Engineer: The target is ribosome maturation factor RimP from Clostridium, and the chain used may be a single domain of it.
Target sequence: MRNNGLIEKLNKLALPIVEGSGFELYYLEYVKEAGENIFRVYIDSDKGITLDNCVKVSKAISDVLDVEDPISEEYNLEVSSPGVFRILYTEEHLSRYIDSPVLVNLNALINGKKKYEGVLKSFDQENLVLSIENNEVILPRSKVSAVSLNPSL
Starting binder, the first template: EDEFKFIVTIIFSLRGKKRARVTYTVYLIEEEDGEREIYEFRATFYIDLDDDEDDEEVEERFLRLLLLYVRLYLRRRRQRRR

In silico complex, binder last:
């Protein structure tokens, strides 16, 4: 895993700031998109996330990053709500959203499809189990690239 | 009348220490004959980070404009559908 040491350090720096501000640190990542390096931080709250929340958290994180200087290259800091179509990154996320409608994106075809829409019923280390039209569908996690919420809006 | 729901996602990108780019996504849900359609509206604006007390007023004004745009879109669509 590239950036594993960096991600661990970024988590250690960001977590107390986000929680001290009253929010959940939903996920963070350090990625390159369209030629730009992005340190992206997802924050969440039962009350929802406002622009003012994002501004305050981003200023606080930026101040700590200025002192600790953990990233050696030029980057942009992003603070965002995860949204209603949020990616379920961790096993805690998957557990939280059991019985929720999801979209599963695959990195390889299964039965001629790369996308599956259904209700997340269960998971383990090897498989995700969806209910699609009241039928059980088992997807190997090794072929899953992402799981995201898919609410009926 | 017609049912629609606003669901807002905020993306805040700090561009240097003076300006930020803010992107809002609003989802409009319309139900017709048991079918649901989801429309996505995105709008981006910039804020000046030196005016910390103005952020809430800027957000409120921007959301009003975005919601007015969505409502105007709905009026034009109803007229075309009749």
């Amino acid at each position: 895993m590239r950036n594993n040491g960096l991600i661990e350090k970024l988590n250690k720096l960001a977590l107390p700031i986000v929680e001290g501000s009253g929010f959940e640190l939903y996920y963070l990542e350090y990625v390159k998109e369209a030629g730009e390096n992005i340190f992206r931080v997802y924050i969440d709250s039962d009350k929802g996330i406002t622009l003012d929340n994002c501004v305050k958290v981003s200023k606080a994180i930026s101040d700590v990053l200025d002192v600790e200087d953990p990233i050696s290259e030029e980057y942009n800091l992003e603070v965002s709500s995860p949204g209603v179509f949020r990616i379920l990154y961790t096993e805690e996320h998957l557990s939280r959203y059991i019985d929720s409608p999801v979209l599963v994106n695959l990195n390889a075809l299964i039965n001629g499809k790369k996308k599956y829409e259904g209700v997340l019923k269960s998971f383990d280390q090897e498989n995700l189990v969806l209910s699609i039209e009241n039928n059980e569908v088992i997807l190997p996690r090794s072929k899953v690239s992402a799981v995201s919420l898919n609410p009926s809006l | 009348e017609d049912e629609f729901k606003f669901i807002v996602t905020i993306i805040f990108s700090l561009r240097g220490k003076k300006r930020a780019r803010v992107t809002y996504t609003v989802y409009l849900i319309e139900e017709e004959d048991g079918e649901r359609e989801i429309y996505e509206f995105r709008a981006t604006f910039y804020i000046d980070l030196d005016d910390d007390e103005d952020d809430e007023e800027v957000e409120e004004r921007f959301l009003r404009l975005l919601l007015l745009y969505v409502r105007l879109y709905l009026r034009r669509r109803r007229q075309r559908r009749r």
All structures and binding effects discussed here are computed predictions; no laboratory measurements were used.

Engineer: Could you say whether Phe12→Leu + Ile38→Asn + Ile47→Val + Leu49→Gln is a favourable change for binding the target?

Analyst: No, it is predicted to be unfavourable, and the template stays. In the template, Phe12 on the binder's first strand packs against the target's Leu51, Cys54, Val55 and Ser58. Ile38, on the third strand, covers the target's Leu153, while Ile47 and Leu49 make only light contact. The variant's modelled placement is too uncertain to compare contacts. Less hydrophobic bulk may be part of the cause, but the four replacements can't be separated.

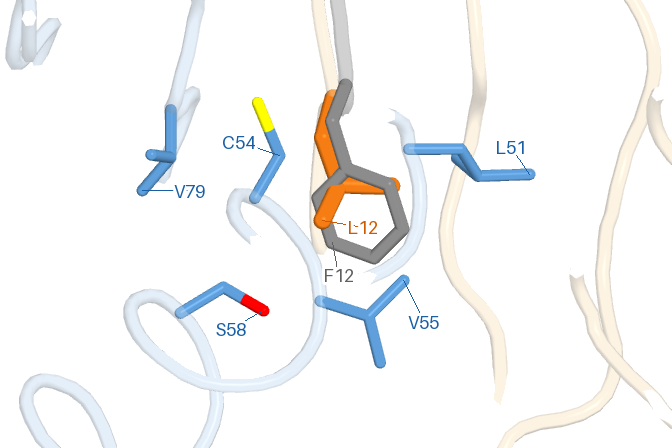
Close-up of Phe12→Leu near the target's Leu51, Cys54, Val55, Ser58 and Val79, with the old side chain gray, the new one orange and target residues blue. Each close-up shows one of several predicted models, with close polar atoms joined by dashes; the discussion ignores those that don't recur across predictions.

Engineer: Does Glu3→Lys + Phe6→Ile + Ile11→Thr + Ser13→Thr damage binding?

Analyst: It doesn't; predicted binding improves by a wide margin, and all four replacements enter the template. On the first strand, Thr11 keeps Ile11's packing on the target's Glu78 and Ser80 and adds a hydrogen bond to Ser80. Thr13 keeps Ser13's hydrogen bond to Glu78 and also packs on Asn76 and Glu78. Near the chain's start, Lys3 now rests on Leu153, while residue 6 has no steady contact before or after. Threonine, part polar and part greasy, probably suits this mixed strip, though no single replacement can take the credit.

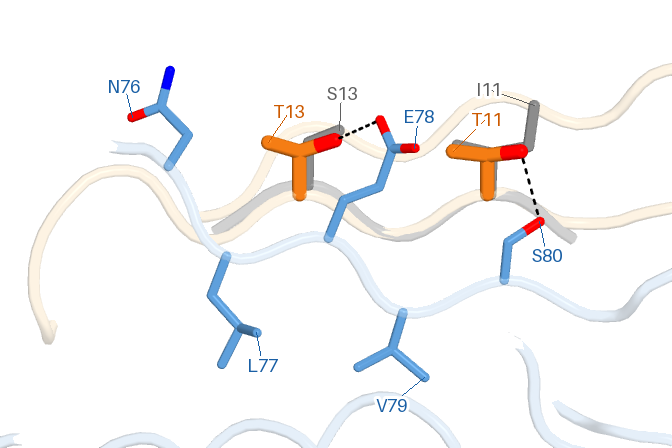
Close-up of Ile11→Thr and Ser13→Thr beside the target's Asn76, Leu77, Glu78, Val79 and Ser80.

Engineer: How does Ile7→Trp + Ile10→Val + Tyr24→His alter the interaction?

Analyst: The interaction is predicted to be diminished, so the template is unchanged. Trp7 packs on the target's Val84, just as Ile7 does. Val10, mid-strand, keeps the backbone hydrogen bonds to Ser80 and Ser81 and the packing on Ile49 and Leu51, but loses Cys54. On the second strand, His24 loses Tyr24's slight touch on Leu51. Valine's smaller side chain may cover less of the hydrophobic surface, but the three changes came together.

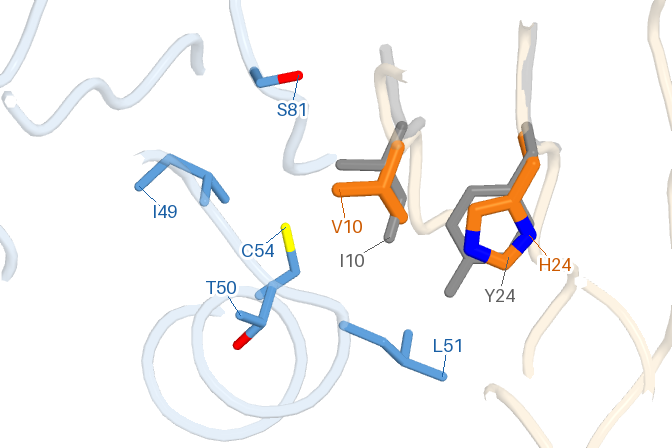
Close-up of Ile10→Val and Tyr24→His near the target's Ile49, Thr50, Leu51, Cys54 and Ser81.

Engineer: If Leu14→Pro + Lys17→Gln + Tyr24→Phe were made, would binding suffer?

Analyst: Yes, predicted binding would suffer badly; none of the three is kept. Leu14, late in the first strand, packs on the target's Ser58 and Leu77 and pairs backbone to backbone with Leu77. Pro14 keeps only the Leu77 packing. In the following loop, Lys17 forms a salt bridge with the target's Asp66, which Gln17 lacks, and Phe24 loses the light touch on Leu51. A plausible reason is that proline disrupts strand pairing while glutamine has no charge to offer Asp66, though the shares are unknown.

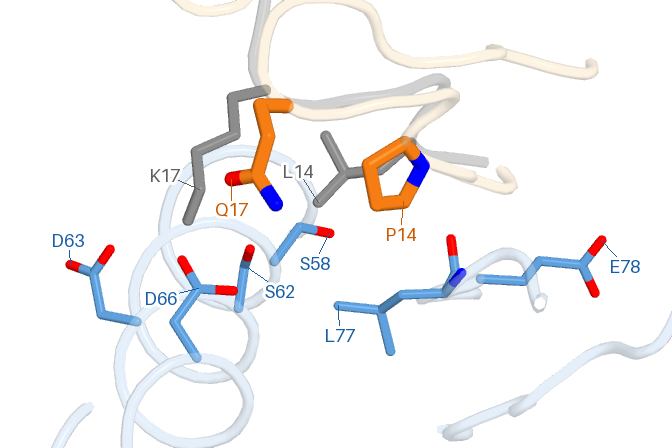
Close-up of Leu14→Pro and Lys17→Gln near the target's Ser58, Ser62, Asp63, Asp66, Leu77 and Glu78.

Engineer: Does Thr13→Asn compromise recognition of the target?

Analyst: Yes, recognition is predicted to be compromised, and Thr13 stays. Asn13 keeps the hydrogen bond to the target's Glu78 but loses the packing on Asn76 and Glu78. This was the only replacement, so position 13 is responsible. The hydrogen bond alone seems not to be enough; threonine's methyl group probably helps too.

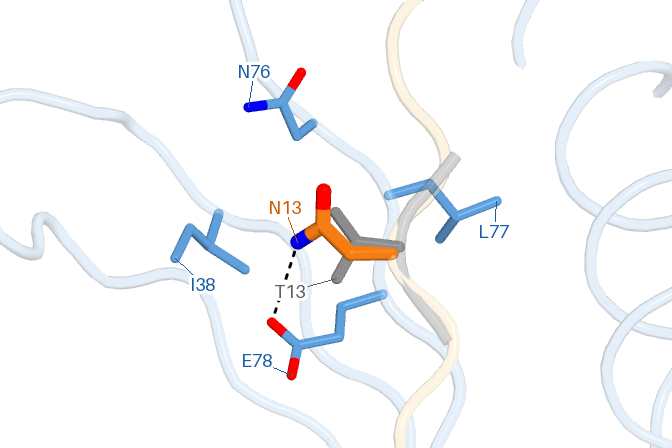
Close-up of Thr13→Asn beside the target's Ile38, Asn76, Leu77 and Glu78.

Engineer: Is Glu59→Thr a favourable change?

Analyst: No, it is predicted to be strongly unfavourable, and the template holds. Glu59, on the binder's helix, packs on the target's Thr50 and Leu51, and its side chain hydrogen-bonds to the backbone of Leu51. Thr59 has no reliable modelled position, so the contacts leave the size of this loss unexplained.

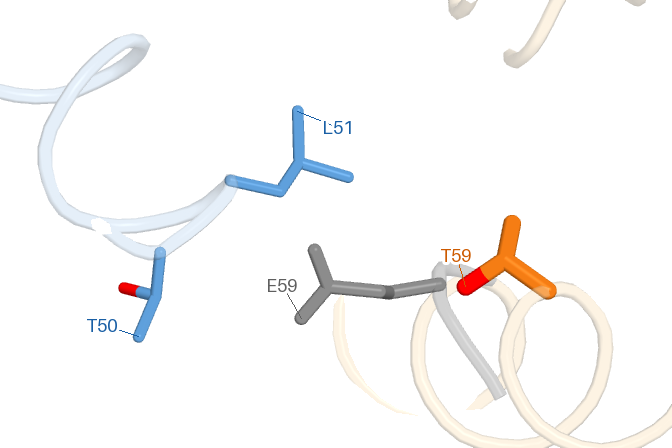
Close-up of Glu59→Thr near the target's Thr50 and Leu51.

Engineer: Does Phe12→Tyr damage binding?

Analyst: It does; predicted binding suffers heavily, and Phe12 remains. Tyr12 keeps every contact Phe12 makes: packing on the target's Leu51, Cys54, Val55 and Ser58, and backbone pairing with Val79. Nearby, Leu14 loses Ser58 and Leu49 loses Lys59. The only chemical difference is a hydroxyl, which is probably unwelcome in such greasy surroundings.

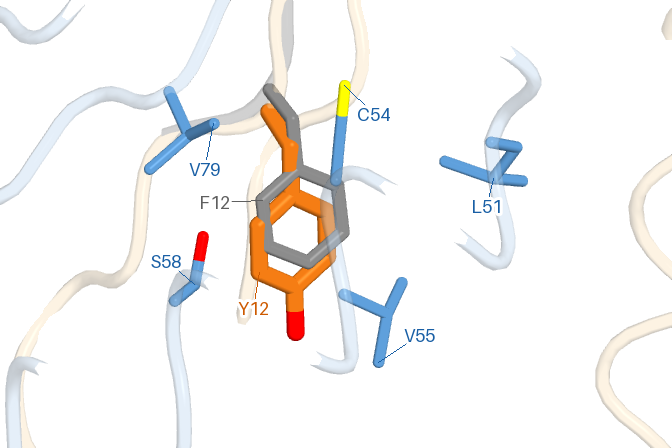
Close-up of Phe12→Tyr among the target's Leu51, Cys54, Val55, Ser58 and Val79.

Engineer: How does Thr13→Gln + Leu14→Tyr + Tyr27→Ala alter the interaction?

Analyst: It is predicted to be greatly diminished, and the template stands. Thr13 and Leu14 hold the target's strand at Asn76, Leu77 and Glu78, while Tyr27, on the second strand, packs on Phe85. The new side chains can't be placed with confidence. Alanine is far too small to replace a tyrosine's packing, which may contribute, but this design doesn't divide the blame.

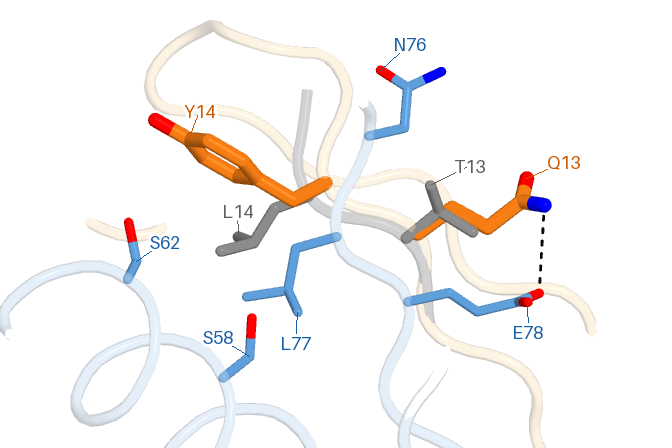
Close-up of Thr13→Gln and Leu14→Tyr near the target's Ser58, Ser62, Asn76, Leu77 and Glu78.

Engineer: If Asp55→Phe were made, would binding suffer?

Analyst: No, binding is predicted to improve greatly, and Phe55 joins the template. Asp55 sits on the binder's helix close to the target's Asp52, where two negative charges face each other. Phe55 instead packs on the target's Leu51, Asp52 and Val55, and the binder's Asp51 gains a salt bridge with Lys59. Trading a like-charge clash for hydrophobic packing is the likely reason, and with only one replacement the gain belongs to it.

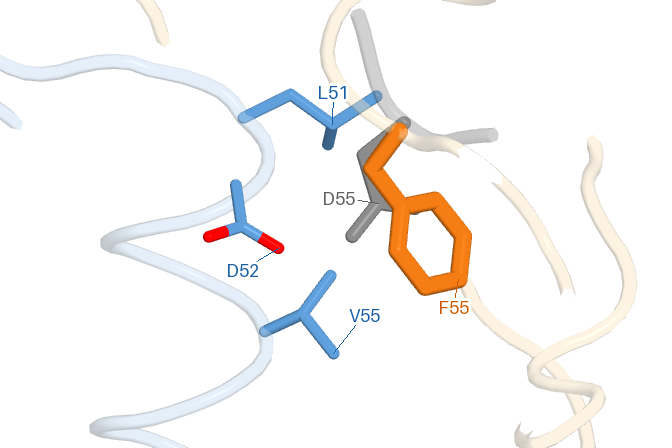
Close-up of Asp55→Phe beside the target's Leu51, Asp52 and Val55.

Engineer: Does Phe4→Tyr + Ile7→Ala + Thr9→Gln compromise recognition?

Analyst: No, recognition is predicted to improve, and all three replacements are carried forward. All lie on the first strand. Tyr4 grazes the target's Leu153 as Phe4 does, and Ala7 still packs on Val84. Gln9 changes most: Thr9 makes only slight contact, whereas Gln9's side chain hydrogen-bonds to the backbone of Ser81 and packs on Gly83. Glutamine's longer polar side chain may explain the gain, but the trio isn't separated.

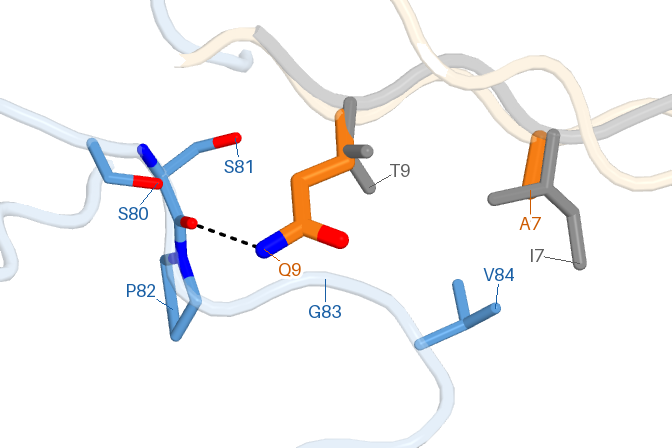
Close-up of Ile7→Ala and Thr9→Gln near the target's Ser80, Ser81, Pro82, Gly83 and Val84.

Engineer: Is Tyr4→Ile + Arg15→Glu + Ile29→Val + Ile47→Phe favourable?

Analyst: No, it is predicted to be unfavourable, and the template is kept. Ile4 loses the faint contact with the target's Leu153. Glu15, at the end of the first strand, packs on Asn76, and Val29 keeps Phe85 while adding Leu153. On the third strand, however, Phe47 loses Ile47's packing on Leu51. The larger ring may fit poorly there, though any of the four could be costly.

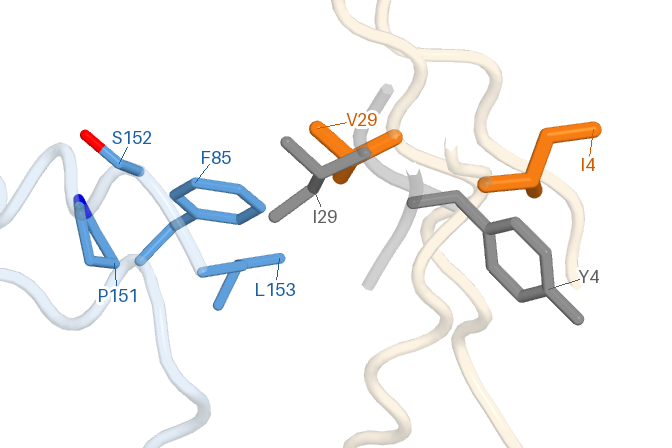
Close-up of Tyr4→Ile and Ile29→Val near the target's Phe85, Pro151, Ser152 and Leu153.

Engineer: Does Lys5→Gly damage binding?

Analyst: It doesn't; predicted binding is stable, though without a gain the template keeps Lys5. At this first-strand position, both residues only skim the target's Leu153. The lysine side chain apparently contributes little.

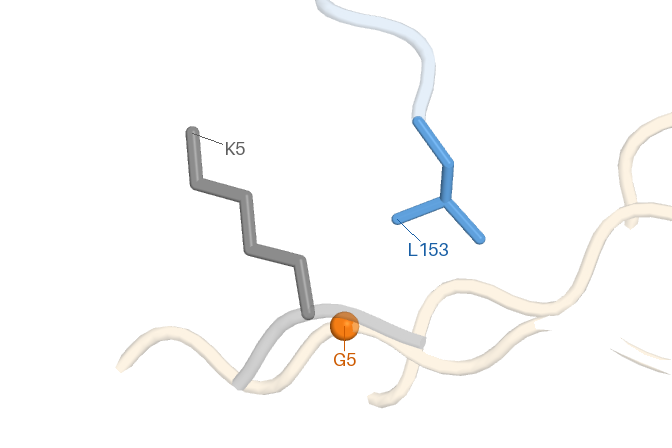
Close-up of Lys5→Gly near the target's Leu153.

Engineer: How does Glu60→Arg alter the interaction?

Analyst: It is predicted to leave the interaction essentially unaltered, and the template retains Glu60. This helix position has no steady target contact with either residue, which probably explains why even a reversal of charge matters so little.

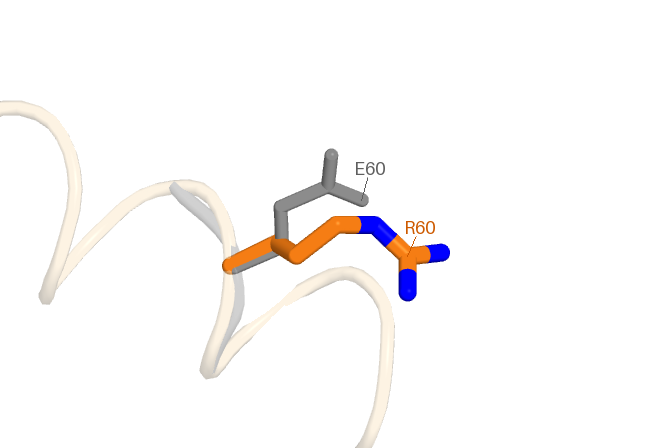
Close-up of Glu60→Arg, with no target residue close enough to be drawn.

Engineer: If Lys5→Ser + Ile10→Asn + Phe55→Leu were made, would binding suffer?

Analyst: Yes, severely, according to the prediction, so the template is unchanged. Ser5 still only brushes Leu153, and Leu55 keeps Phe55's packing partners. Asn10 keeps the backbone bonds to the target's Ser80 and Ser81 and adds side-chain hydrogen bonds to Ser81 and the backbone of Ile49, yet loses the packing on Ile49, Leu51 and Cys54. A polar side chain probably suits that greasy patch badly, although Phe55→Leu may also contribute.

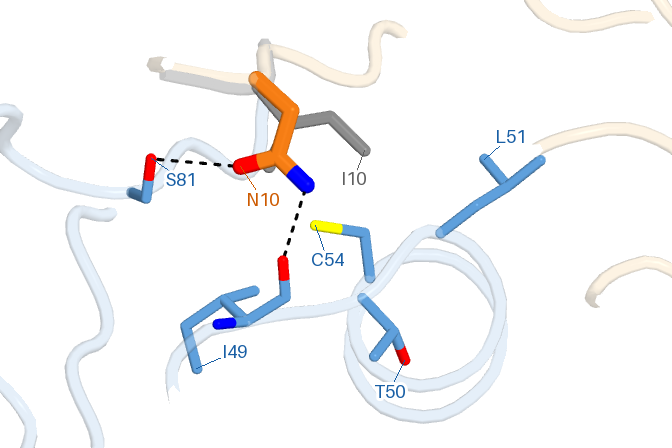
Close-up of Ile10→Asn near the target's Ile49, Thr50, Leu51, Cys54 and Ser81.

Engineer: Does Lys5→Asn + Tyr27→Arg + Leu49→Met + Glu59→Leu compromise recognition?

Analyst: Yes, recognition is predicted to be compromised, and nothing is carried forward. Asn5 behaves like Lys5, and Arg27 still packs on the target's Phe85. Met49, in the loop before the helix, loses Val55 and most of its hold on Lys59. Leu59 keeps Leu51 but loses Thr50 and the hydrogen bond to Leu51's backbone. Leucine can't make that polar contact, but whether this drives the result is unclear.

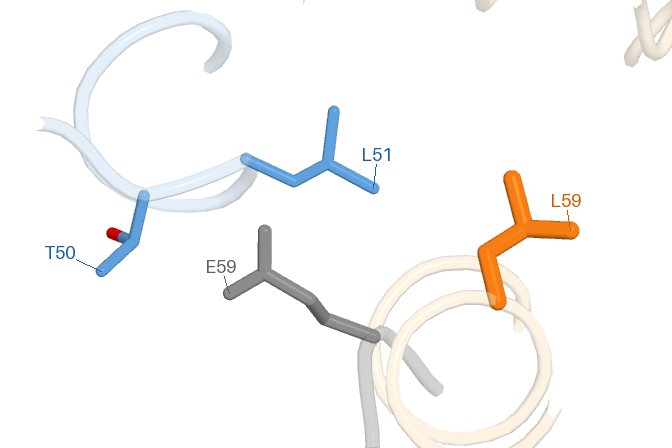
Close-up of Glu59→Leu near the target's Thr50 and Leu51.

Engineer: Is Tyr24→Phe, on its own, favourable?

Analyst: No, it is predicted to be unfavourable, so Tyr24 stays. Both residues only lightly touch the target's Leu51. Around them, Phe12 loses Leu51, and Ile10 exchanges Ile49 and Cys54 for Thr50. The missing hydroxyl must matter in the prediction, but the contacts don't show how.

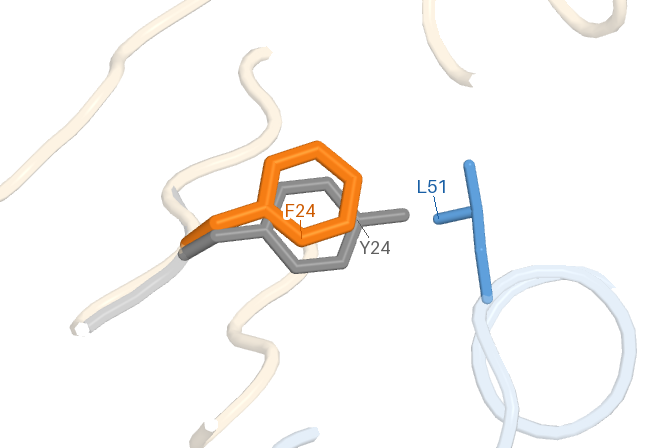
Close-up of Tyr24→Phe near the target's Leu51.

Engineer: Does Glu59→Gly damage binding?

Analyst: It doesn't; predicted binding is about level, and the template keeps Glu59. Gly59 barely reaches Leu51 and gives up the hydrogen bond to its backbone, while Phe55 and Val58 also lose Leu51. The contacts would suggest a loss, so they don't explain this result. Thr59 fared far worse, but in an earlier template that still had Asp55.

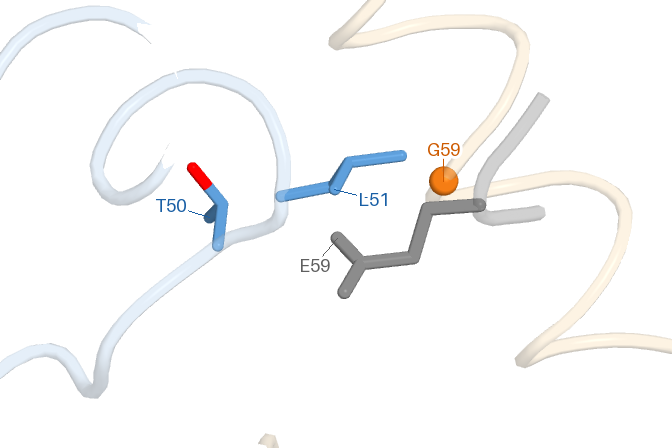
Close-up of Glu59→Gly near the target's Thr50 and Leu51.

Engineer: Which design finishes best?

Analyst: The template holding Lys3, Tyr4, Ile6, Ala7, Gln9, Thr11, Thr13 and Phe55, which is predicted to be far better than the start.
Final design: EDKYKIAVQITFTLRGKKRARVTYTVYLIEEEDGEREIYEFRATFYIDLDDDEDFEEVEERFLRLLLLYVRLYLRRRRQRRR

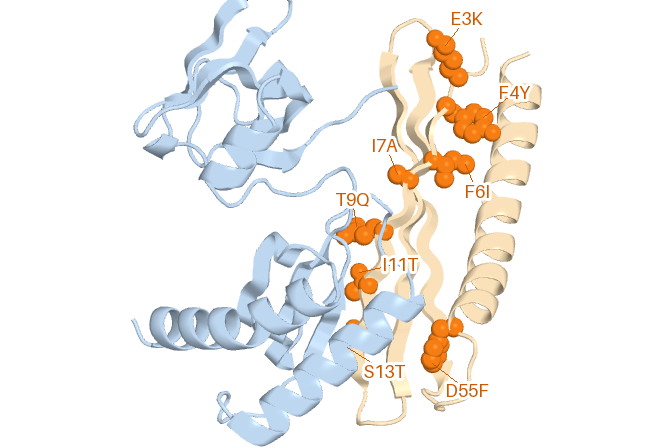
The whole final complex, with the target pale blue, the binder pale orange and the side chains that differ from the start shown as orange spheres.

Engineer: What, then, does this target want from a binder?

Analyst: The predictions favor a first strand that pairs with the target's 77–81 stretch and alternates in character. Positions 10 and 12 face Leu51 and Cys54 and call for hydrophobic side chains: Phe12 without a hydroxyl, and probably Ile10 rather than anything polar. Positions 9, 11 and 13 suit side chains that combine hydrogen bonding with packing, such as Gln9, Thr11 and Thr13; only at 13 does a lone replacement support this.

On the helix, position 55 wants a large hydrophobic group over Leu51 and Val55, and an acid there, beside Asp52, is best avoided. Tyr24 is worth keeping despite its faint contact. Leu14, Lys17 and Tyr27 look useful, since designs that change them do worse, but always in company with other changes. Proline within the pairing strand is a poor bet. Positions 5 and 60 appear free to vary, and Glu59 remains an open question: glycine is tolerated there, whereas threonine, in the earlier template, is not.